Antibody Fv variants against a Streptomyces TrkA C-terminal domain

The target was a TrkA C-terminal domain-containing protein from Streptomyces, possibly a single domain of a larger protein.

Target sequence: MARCAGFDYALVRTVAPDLVTSIPLGRGQVRSKYGVTVVGIERPGEDFTYATAETVVQKGVVIVVTGKTHAVETFAELS

Starting Fv: VH: QVQLKESGPDLVQPSQTLSLTCTVSGFSLTKYGVHWVRQPPGKGLEWVGTLNLAGDTYYNSALKSRLSISRDTSKNQVFLKLSSLETEDTAMYYCTREALRTISIGTMDYWGQGTSVTVSS VL: DIQMTQTTSSLSASLGDRVTFSCRASQDIDNYLNWYQQKPDGTVKLLIFYADKLESGVPSRFSGSGSGTDYSLTIANLEQEDFATYFCQQDDDIPVTFGSGTKLEIK

The predicted pose of the binder on its target:
């Protein structure tokens, strides 16, 4: 988990929870519900790419999320 | 043993401010959001607003100018303040927990027993 | 705002019957539809979420169905504790909104 010094925020790489997979990120209410923002994705064998509202995440893909530390931790624990 | 319990005055006057407290147990306010929902006598349910696990608030636009929702996570309490009360604010007020099993905001898996508020001159 | 319509205000049925409650949304809500039971004492519990997913601890005689704008809740083999008021609620968009409810009464 990467954290900015002096902030109660985190930037975390996590395997995407199933509930966010197979739908466009903009269709869900991830920020409103969980207080986190998906900033990018890392597919196997590929470089990091920025997420958009149209991004669809497949099962097993790593995403990069940011938000308050406790919110990011809660989101990352979803399976 | 997830529980939510609403408390506050049962009778208030028009133009006053309603202050309600939702006391929760069996879960952390840093892990679950909470909604306020009300039901006027003999009528349906109306969403009042939400405080998510990060502390962000979302309000019903019809009430937004008079509404404030806040929390004290160390005391396991969520607060509702509704100012400039009208008789139409008479209702049963519930607090509810946001479920984590969905991607959308609004799946309310646990409800308090409700507290009755009458706004009368 | 998305309006949720439950046109039937009350239903009468007997123990052991099968009943179906209807709910219509003013626009497509993509299965973001929940069902709640409210007992006469005012207690409320979640029955169904995401149109057809049964909440943990809810008996299998409850089921949900539908898509788009039209949704249904079905109770098979009615039992005494099922006589209550049933609300649909959409969570596709804020503000979340509820139907007016259908009261199930014993015949």
């Amino acid at each position: 988990m990467a954290r900015c010094a002096g902030f109660d925020y985190a930037l975390v790489r996590t395997v995407a929870p199933d509930l966010v997979t197979s739908i466009p990120l903009g269709r869900g209410q991830v920020r409103s519900k969980y207080g986190v923002t998906v900033v990018g994705i890392e597919r196997p064998g590929e470089d990091f790419t920025y997420a958009t509202a149209e991004t669809v995440v497949q099962k097993g893909v790593v995403i990069v999320v940011t938000g308050k530390t406790h919110a990011v931790e809660t989101f990352a624990e979803l399976s | 043993q997830v529980q939510l319990k609403e408390s506050g005055p049962d009778l208030v006057q028009p133009s006053q401010t309603l202050s309600l407290t939702c006391t929760v147990s069996g879960f952390s306010l840093t892990k679950y959001g909470v909604h306020w929902v009300r039901q006027p006598p003999g009528k349906g349910l109306e969403w009042v607003g939400t405080l998510n696990l990060a502390g962000d608030t979302y309000y019903n636009s019809a009430l937004k100018s008079r509404l404030s929702i806040s929390r004290d996570t160390s005391k396991n309490q969520v607060f509702l303040k509704l100012s400039s009360l009208e008789t139409e604010d008479t209702a049963m007020y519930y607090c509810t927990r946001e479920a984590l099993r969905t991607i959308s905001i609004g799946t309310m898996d646990y409800w308090g027993q409700g507290t009755s508020v009458t706004v009368s001159s | 705002d998305i309006q949720m319509t439950q046109t039937t205000s009350s239903l009468s049925a007997s123990l052991g019957d099968r009943v179906t409650f209807s709910c219509r949304a003013s626009q497509d809500i993509d299965n973001y539809l929940n069902w709640y039971q409210q007992k006469p004492d005012g207690t409320v519990k979640l029955l169904i979420f995401y149109a057809d997913k049964l909440e943990s601890g809810v008996p299998s005689r409850f089921s949900g169905s539908g898509s788009g704008t039209d949704y249904s809740l079905t109770i098979a083999n009615l039992e005494q504790e099922d006589f209550a008021t049933y609300f649909c609620q959409q969570d596709d968009d804020i503000p979340v909104t509820f139907g007016s409810g259908t009261k199930l009464e014993i015949k």

The site comprised a largely helical stretch of the target from R27 to G35, flanked by L19, V20 and I23 and by a patch running from K68 to L78. At the start, CDR-H3 lay along target Q29, K33 and Y34, CDR-H1 and CDR-H2 reached the patch around H70, and VL met R27.

Binder residues are marked VH or VL and numbered sequentially along each chain; unmarked residues belong to the target. All structures and outcomes came from computational prediction, with nothing measured in an assay. Each variant was compared with the working design, the best up to that point.

1. VH L53A and VH A99G shortened a CDR-H2 leucine that packed against Y34, A71 and T74, and a CDR-H3 alanine whose backbone hydrogen-bonded to K33. The variant scored far below the starting design. VH G99 kept its bond, but VH A53 made only a backbone hydrogen bond to H70, while VH T30 lost its own. Lost nonpolar packing was a likely cause, though glycine may also have loosened the loop.

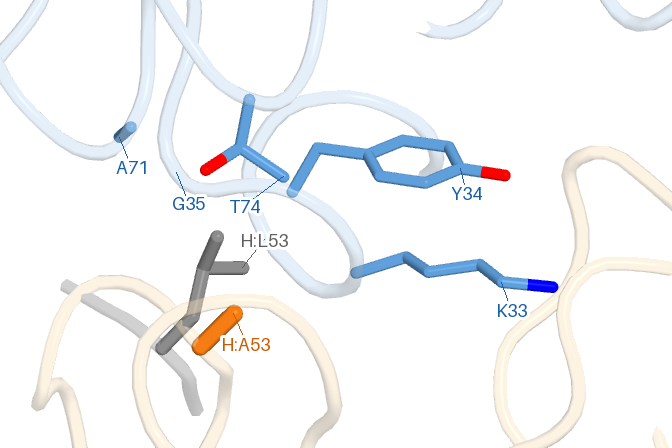
VH L53A beside target Y34, A71 and T74, with the old side chain gray, the new one orange and target residues blue. These views use one predicted model apiece and draw its polar contacts as dashes; the discussion ignores those that don't recur across predictions.

2. VH L53K put a charge in place of the same leucine, and VH R101N replaced a CDR-H3 arginine that grazed L19 and Y34. Together they underperformed badly in silico. The complex could not be modelled reliably, so new contacts were unknown. Burying lysine against a mostly nonpolar patch may have been costly, but the edits were not separated.

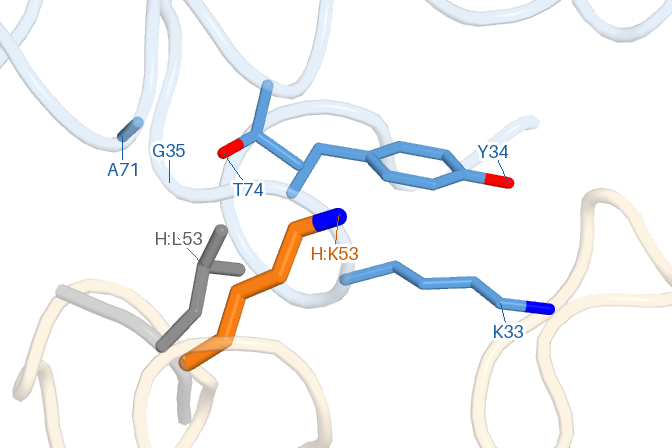
VH L53K with target Y34, A71 and T74.

3. VH T30N changed a CDR-H1 threonine that rested on H70 and bonded to it through the backbone. VH I105L changed a CDR-H3 isoleucine that lay against K33, with a backbone hydrogen bond to Q29. The pair was predicted to strengthen binding and became the working design. Those contacts persisted, and VH L105 also reached S32. Leucine's branching may have fitted better, although either edit could have been responsible.

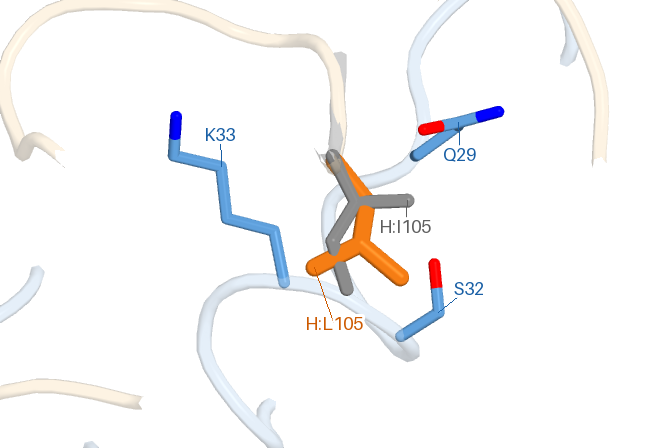
VH I105L with target Q29, S32 and K33.

4. VL I94S replaced a CDR-L3 isoleucine that only brushed Q29. It outperformed the working design in silico and was carried forward. The serine made no stable target contact. Elsewhere, VH L100 gained packing on L78, while backbone hydrogen bonds from VH N30 to H70 and VH I103 to Q29 disappeared. These shifts did not clearly explain the gain.

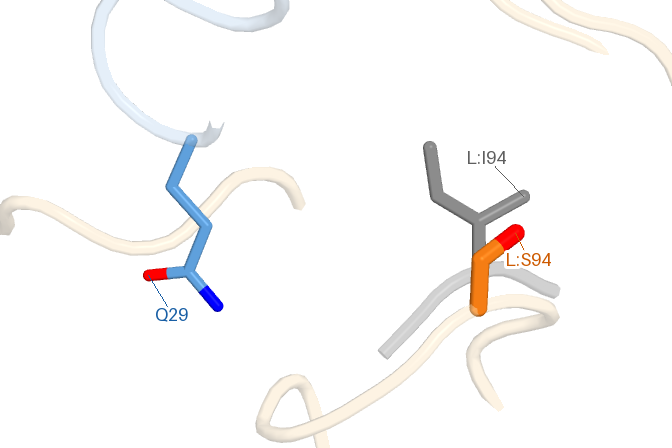
VL I94S near target Q29.

5. VH L53N introduced an amide of similar size where the leucine now packed on Y34 and T74 and bonded through its backbone to H70. The variant scored below the working design and was dropped. Asparagine stayed against Y34 and hydrogen-bonded to its backbone, but left T74. VH K31 also lost a salt bridge with E77. The new polar bond apparently could not make up for leucine's nonpolar fit.

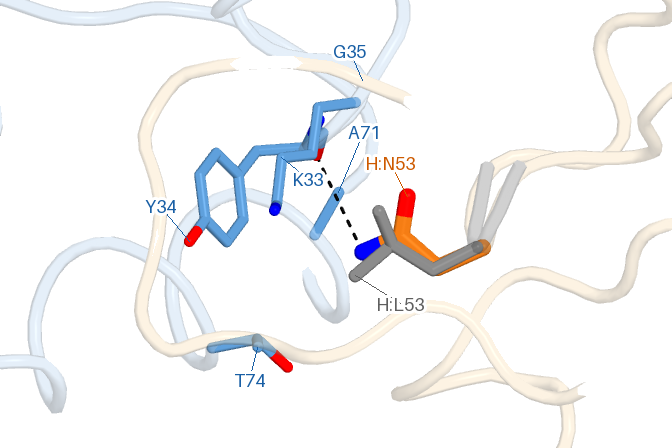
VH L53N with target Y34, A71 and T74.

6. VH D56G removed a CDR-H2 aspartate at the edge of G35, and VH E98Q neutralized a CDR-H3 glutamate that packed and formed a salt bridge with K33. The edits were predicted to weaken binding sharply. Glutamine kept the packing without the bridge, VH G56 had no lasting contact, and VH R71 came close to the like-charged K68. Losing acids at a lysine-rich site probably hurt, though their shares were unresolved.

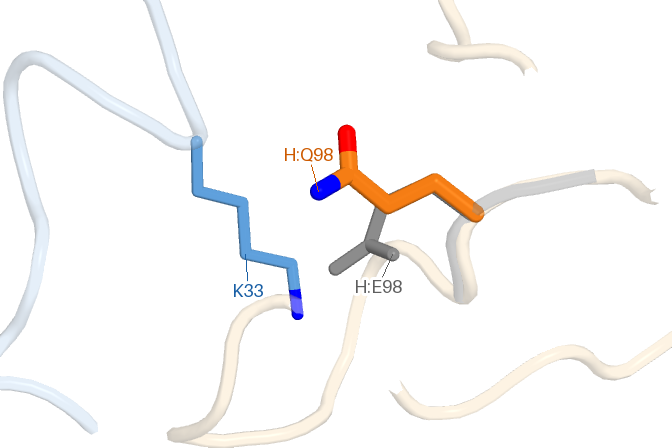
VH E98Q with target K33.

7. VH L53Y enlarged the leucine on Y34 and T74, while VH Y58L replaced the CDR-H2 tyrosine resting on S32. This variant scored far below the working design. VH Y53 packed on Y34, A71 and T74 but lacked the backbone bond to H70, and VH L58 no longer held the target. Excess bulk at the first position or lost ring packing at the second could have accounted for it.

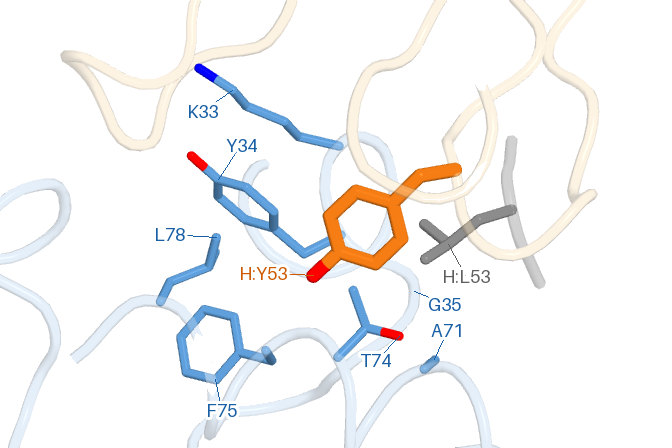
VH L53Y with target Y34, A71, T74 and L78.

8. VH D56R reversed the charge beside G35, and VL D93G removed a CDR-L3 aspartate with no regular target contact. In silico, the combination underperformed by a wide margin and gave no trustworthy binding arrangement. Both edits made the Fv more positive, which plausibly suited this basic surface poorly.

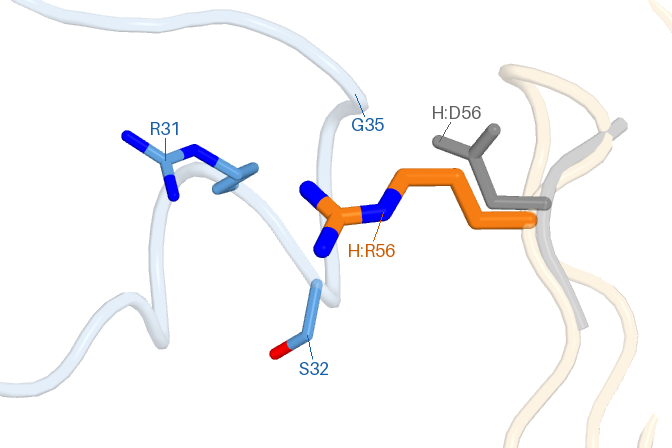
VH D56R near target R31, S32 and G35, with the variant superimposed on the earlier design's pose.

9. VL Y32H exchanged a CDR-L1 tyrosine, by then only skimming I23, for a smaller ring. The variant scored about level with the working design, so tyrosine stayed. Histidine made just a glancing contact with R27, suggesting that neither ring contributed much.

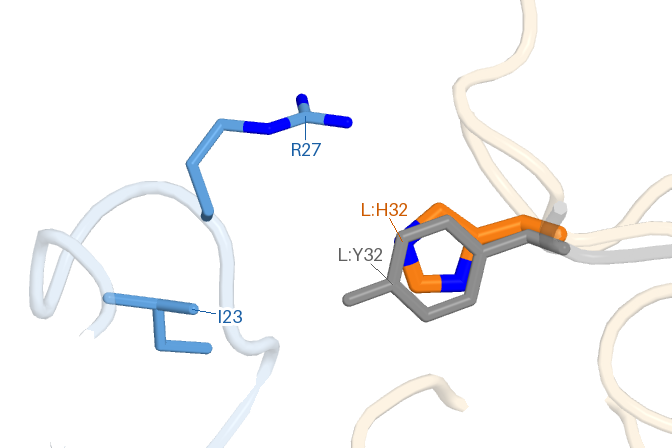
VL Y32H between target I23 and R27.

10. VH L53M offered Y34 and T74 a flexible, unbranched side chain in place of leucine. It was predicted to weaken binding and was not kept. Methionine preserved both that packing and the backbone bond to H70, and VH K31 gained packing on T74. The contacts therefore did not explain the loss; ordering a more mobile side chain may have carried a cost.

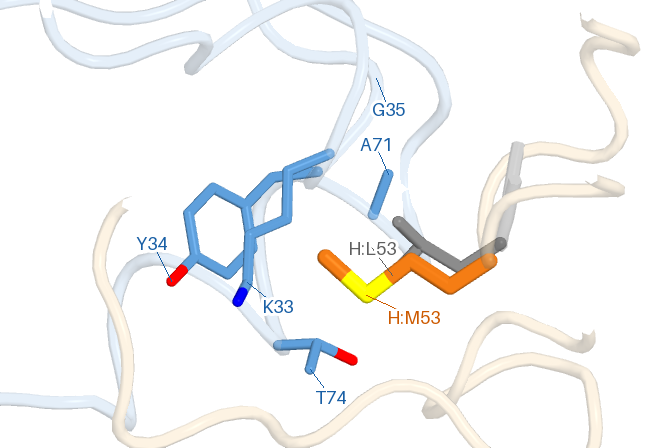
VH L53M with target Y34, A71 and T74.

11. VH A54Y placed a large ring on a CDR-H2 residue whose backbone hydrogen-bonded to K68. It fell far below the working design in score. Tyrosine packed on G35, K68, H70 and A71 and bonded to the G35 backbone, yet the original K68 bond vanished. VH L53 also lost H70 and T74, and VH K31 its bridge to E77. The ring seemed to win contacts by displacing its neighbours.

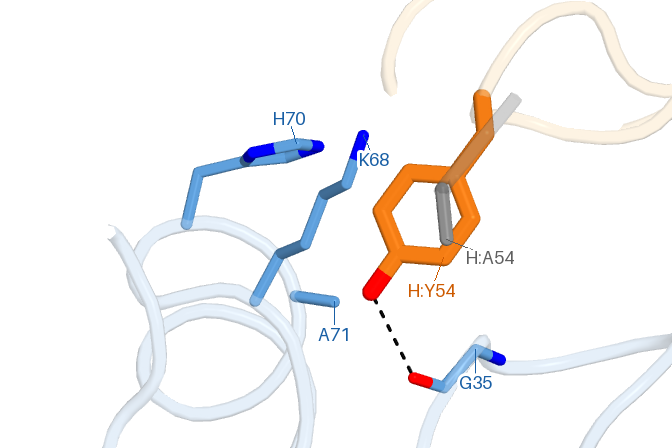
VH A54Y among target G35, K68, H70 and A71.

12. VH D56R and VH Y58K replaced the aspartate near G35 and the tyrosine on S32 with basic residues. A large weakening of binding was predicted, and the model could not place the Fv with confidence. Repulsion from target R31, K33 or K68 was a reasonable inference, as was the loss of tyrosine packing.

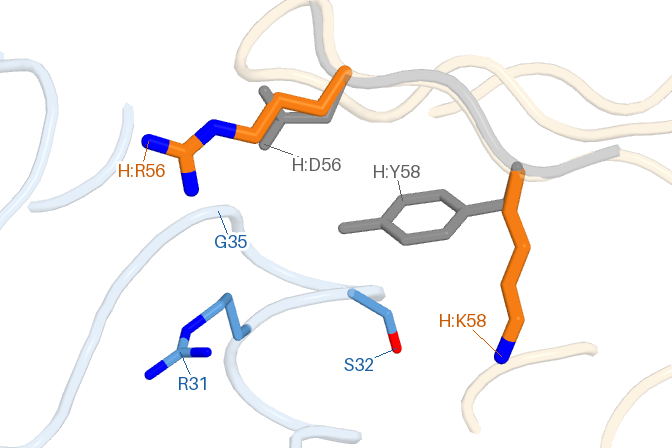
VH D56R and VH Y58K near target R31, S32 and G35, with the variant overlaid on the earlier design's pose.

13. VH A99E added an acid where the backbone bonded to K33, and VL Y32R replaced the tyrosine skimming I23. The variant outperformed the working design in silico, and both edits were carried forward. VH E99 kept the backbone bond and added a salt bridge to K33. VL R32 packed on R27 and hydrogen-bonded to its backbone despite their like charges. VH I103 regained its Q29 bond, while VH L100 left L78. Either new side chain could have supplied the gain.

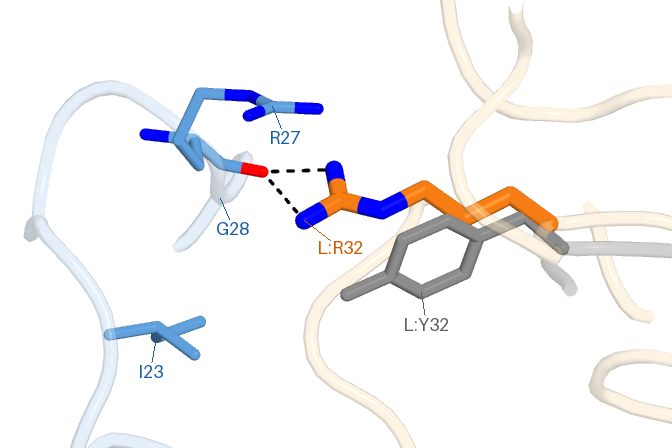
VL Y32R with target I23, R27 and G28.

14. VH E99G removed that glutamate from K33, and VH I103A trimmed a CDR-H3 isoleucine packed on V20, I23 and G28. The pair scored below the working design and was discarded. Both positions kept their backbone bonds, but the glutamate's bridge was gone and alanine packed only on L19. VL R32 also lost its bond to R27. Poorer charge pairing and reduced hydrophobic contact may both have contributed.

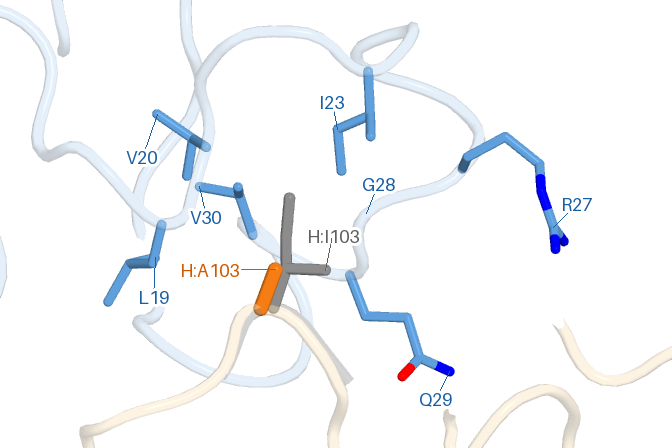
VH I103A with target L19, V20, I23 and G28.

15. VH N30K lengthened and charged the residue lying against H70. Predicted binding was essentially unchanged, and asparagine was retained. Lysine packed on H70 too, suggesting that this contact depended little on the side chain's tip.

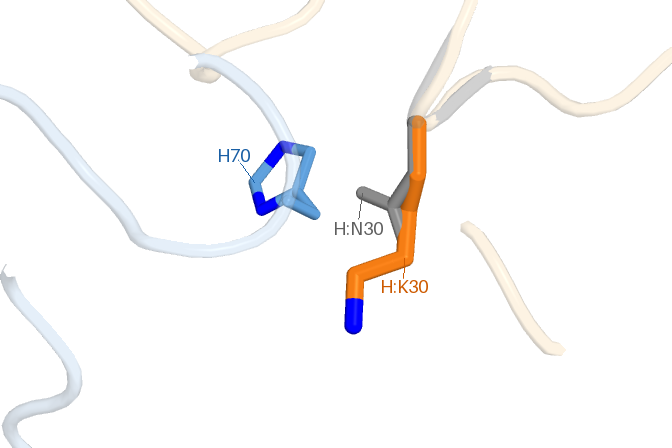
VH N30K with target H70.

16. VH L53V shortened the leucine, which in this working design covered Y34, A71 and T74 and bonded through its backbone to H70. The variant underperformed in silico and was set aside. Valine kept A71 and the H70 bond but lost Y34 and T74, although VH L100 recovered L78. It was probably too short to span the patch.

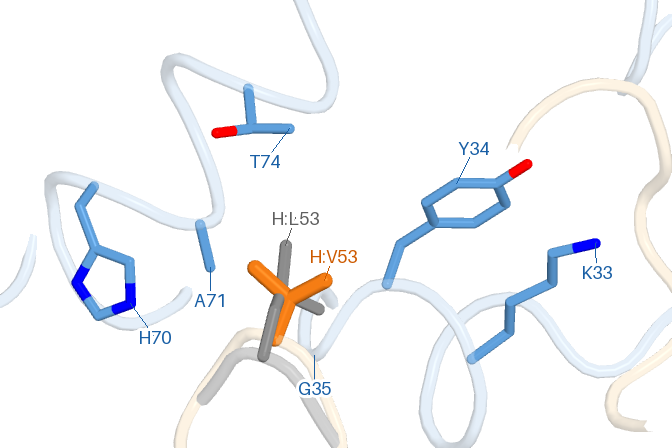
VH L53V with target Y34, H70, A71 and T74.

The best design was variant 13, carrying VH T30N, A99E and I105L with VL Y32R and I94S. It scored far above the start, and its interface was predicted with confidence.

Final Fv: VH: QVQLKESGPDLVQPSQTLSLTCTVSGFSLNKYGVHWVRQPPGKGLEWVGTLNLAGDTYYNSALKSRLSISRDTSKNQVFLKLSSLETEDTAMYYCTREELRTISLGTMDYWGQGTSVTVSS VL: DIQMTQTTSSLSASLGDRVTFSCRASQDIDNRLNWYQQKPDGTVKLLIFYADKLESGVPSRFSGSGSGTDYSLTIANLEQEDFATYFCQQDDDSPVTFGSGTKLEIK

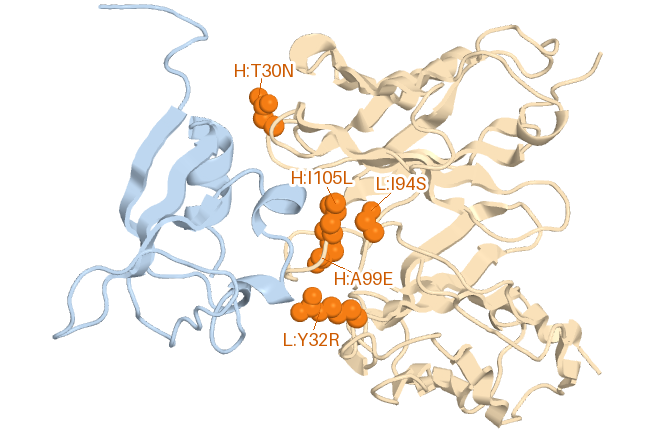
The whole final complex, with the target pale blue, the binder pale orange and side chains that differ from the start as orange spheres.

The predictions favored an interface centred on target K33 and Y34, with acids at VH 98 and 99 pairing with the lysine and backbone hydrogen bonds from CDR-H3 holding both residues. Nonpolar packing came from VH L100 on Y34, VH I103 on V20 and I23, and VH L105 along Q29, S32 and K33. VH Y58 covered S32, VH K31 paired with E77, and VL D30 and VL R32 engaged R27. Several of these preferences rested on paired edits or modelled contacts alone.

The clearest predicted preferences were in CDR-H2: leucine at VH 53, which beat asparagine, methionine and valine as single edits, and small alanine over tyrosine at VH 54. Serine was favored over isoleucine at VL 94, while VH 30 tolerated lysine. The predictions argued against crowding the patch around H70, trimming the packed hydrophobic residues, removing the acids beside K33, and adding positive charge to CDR-H2.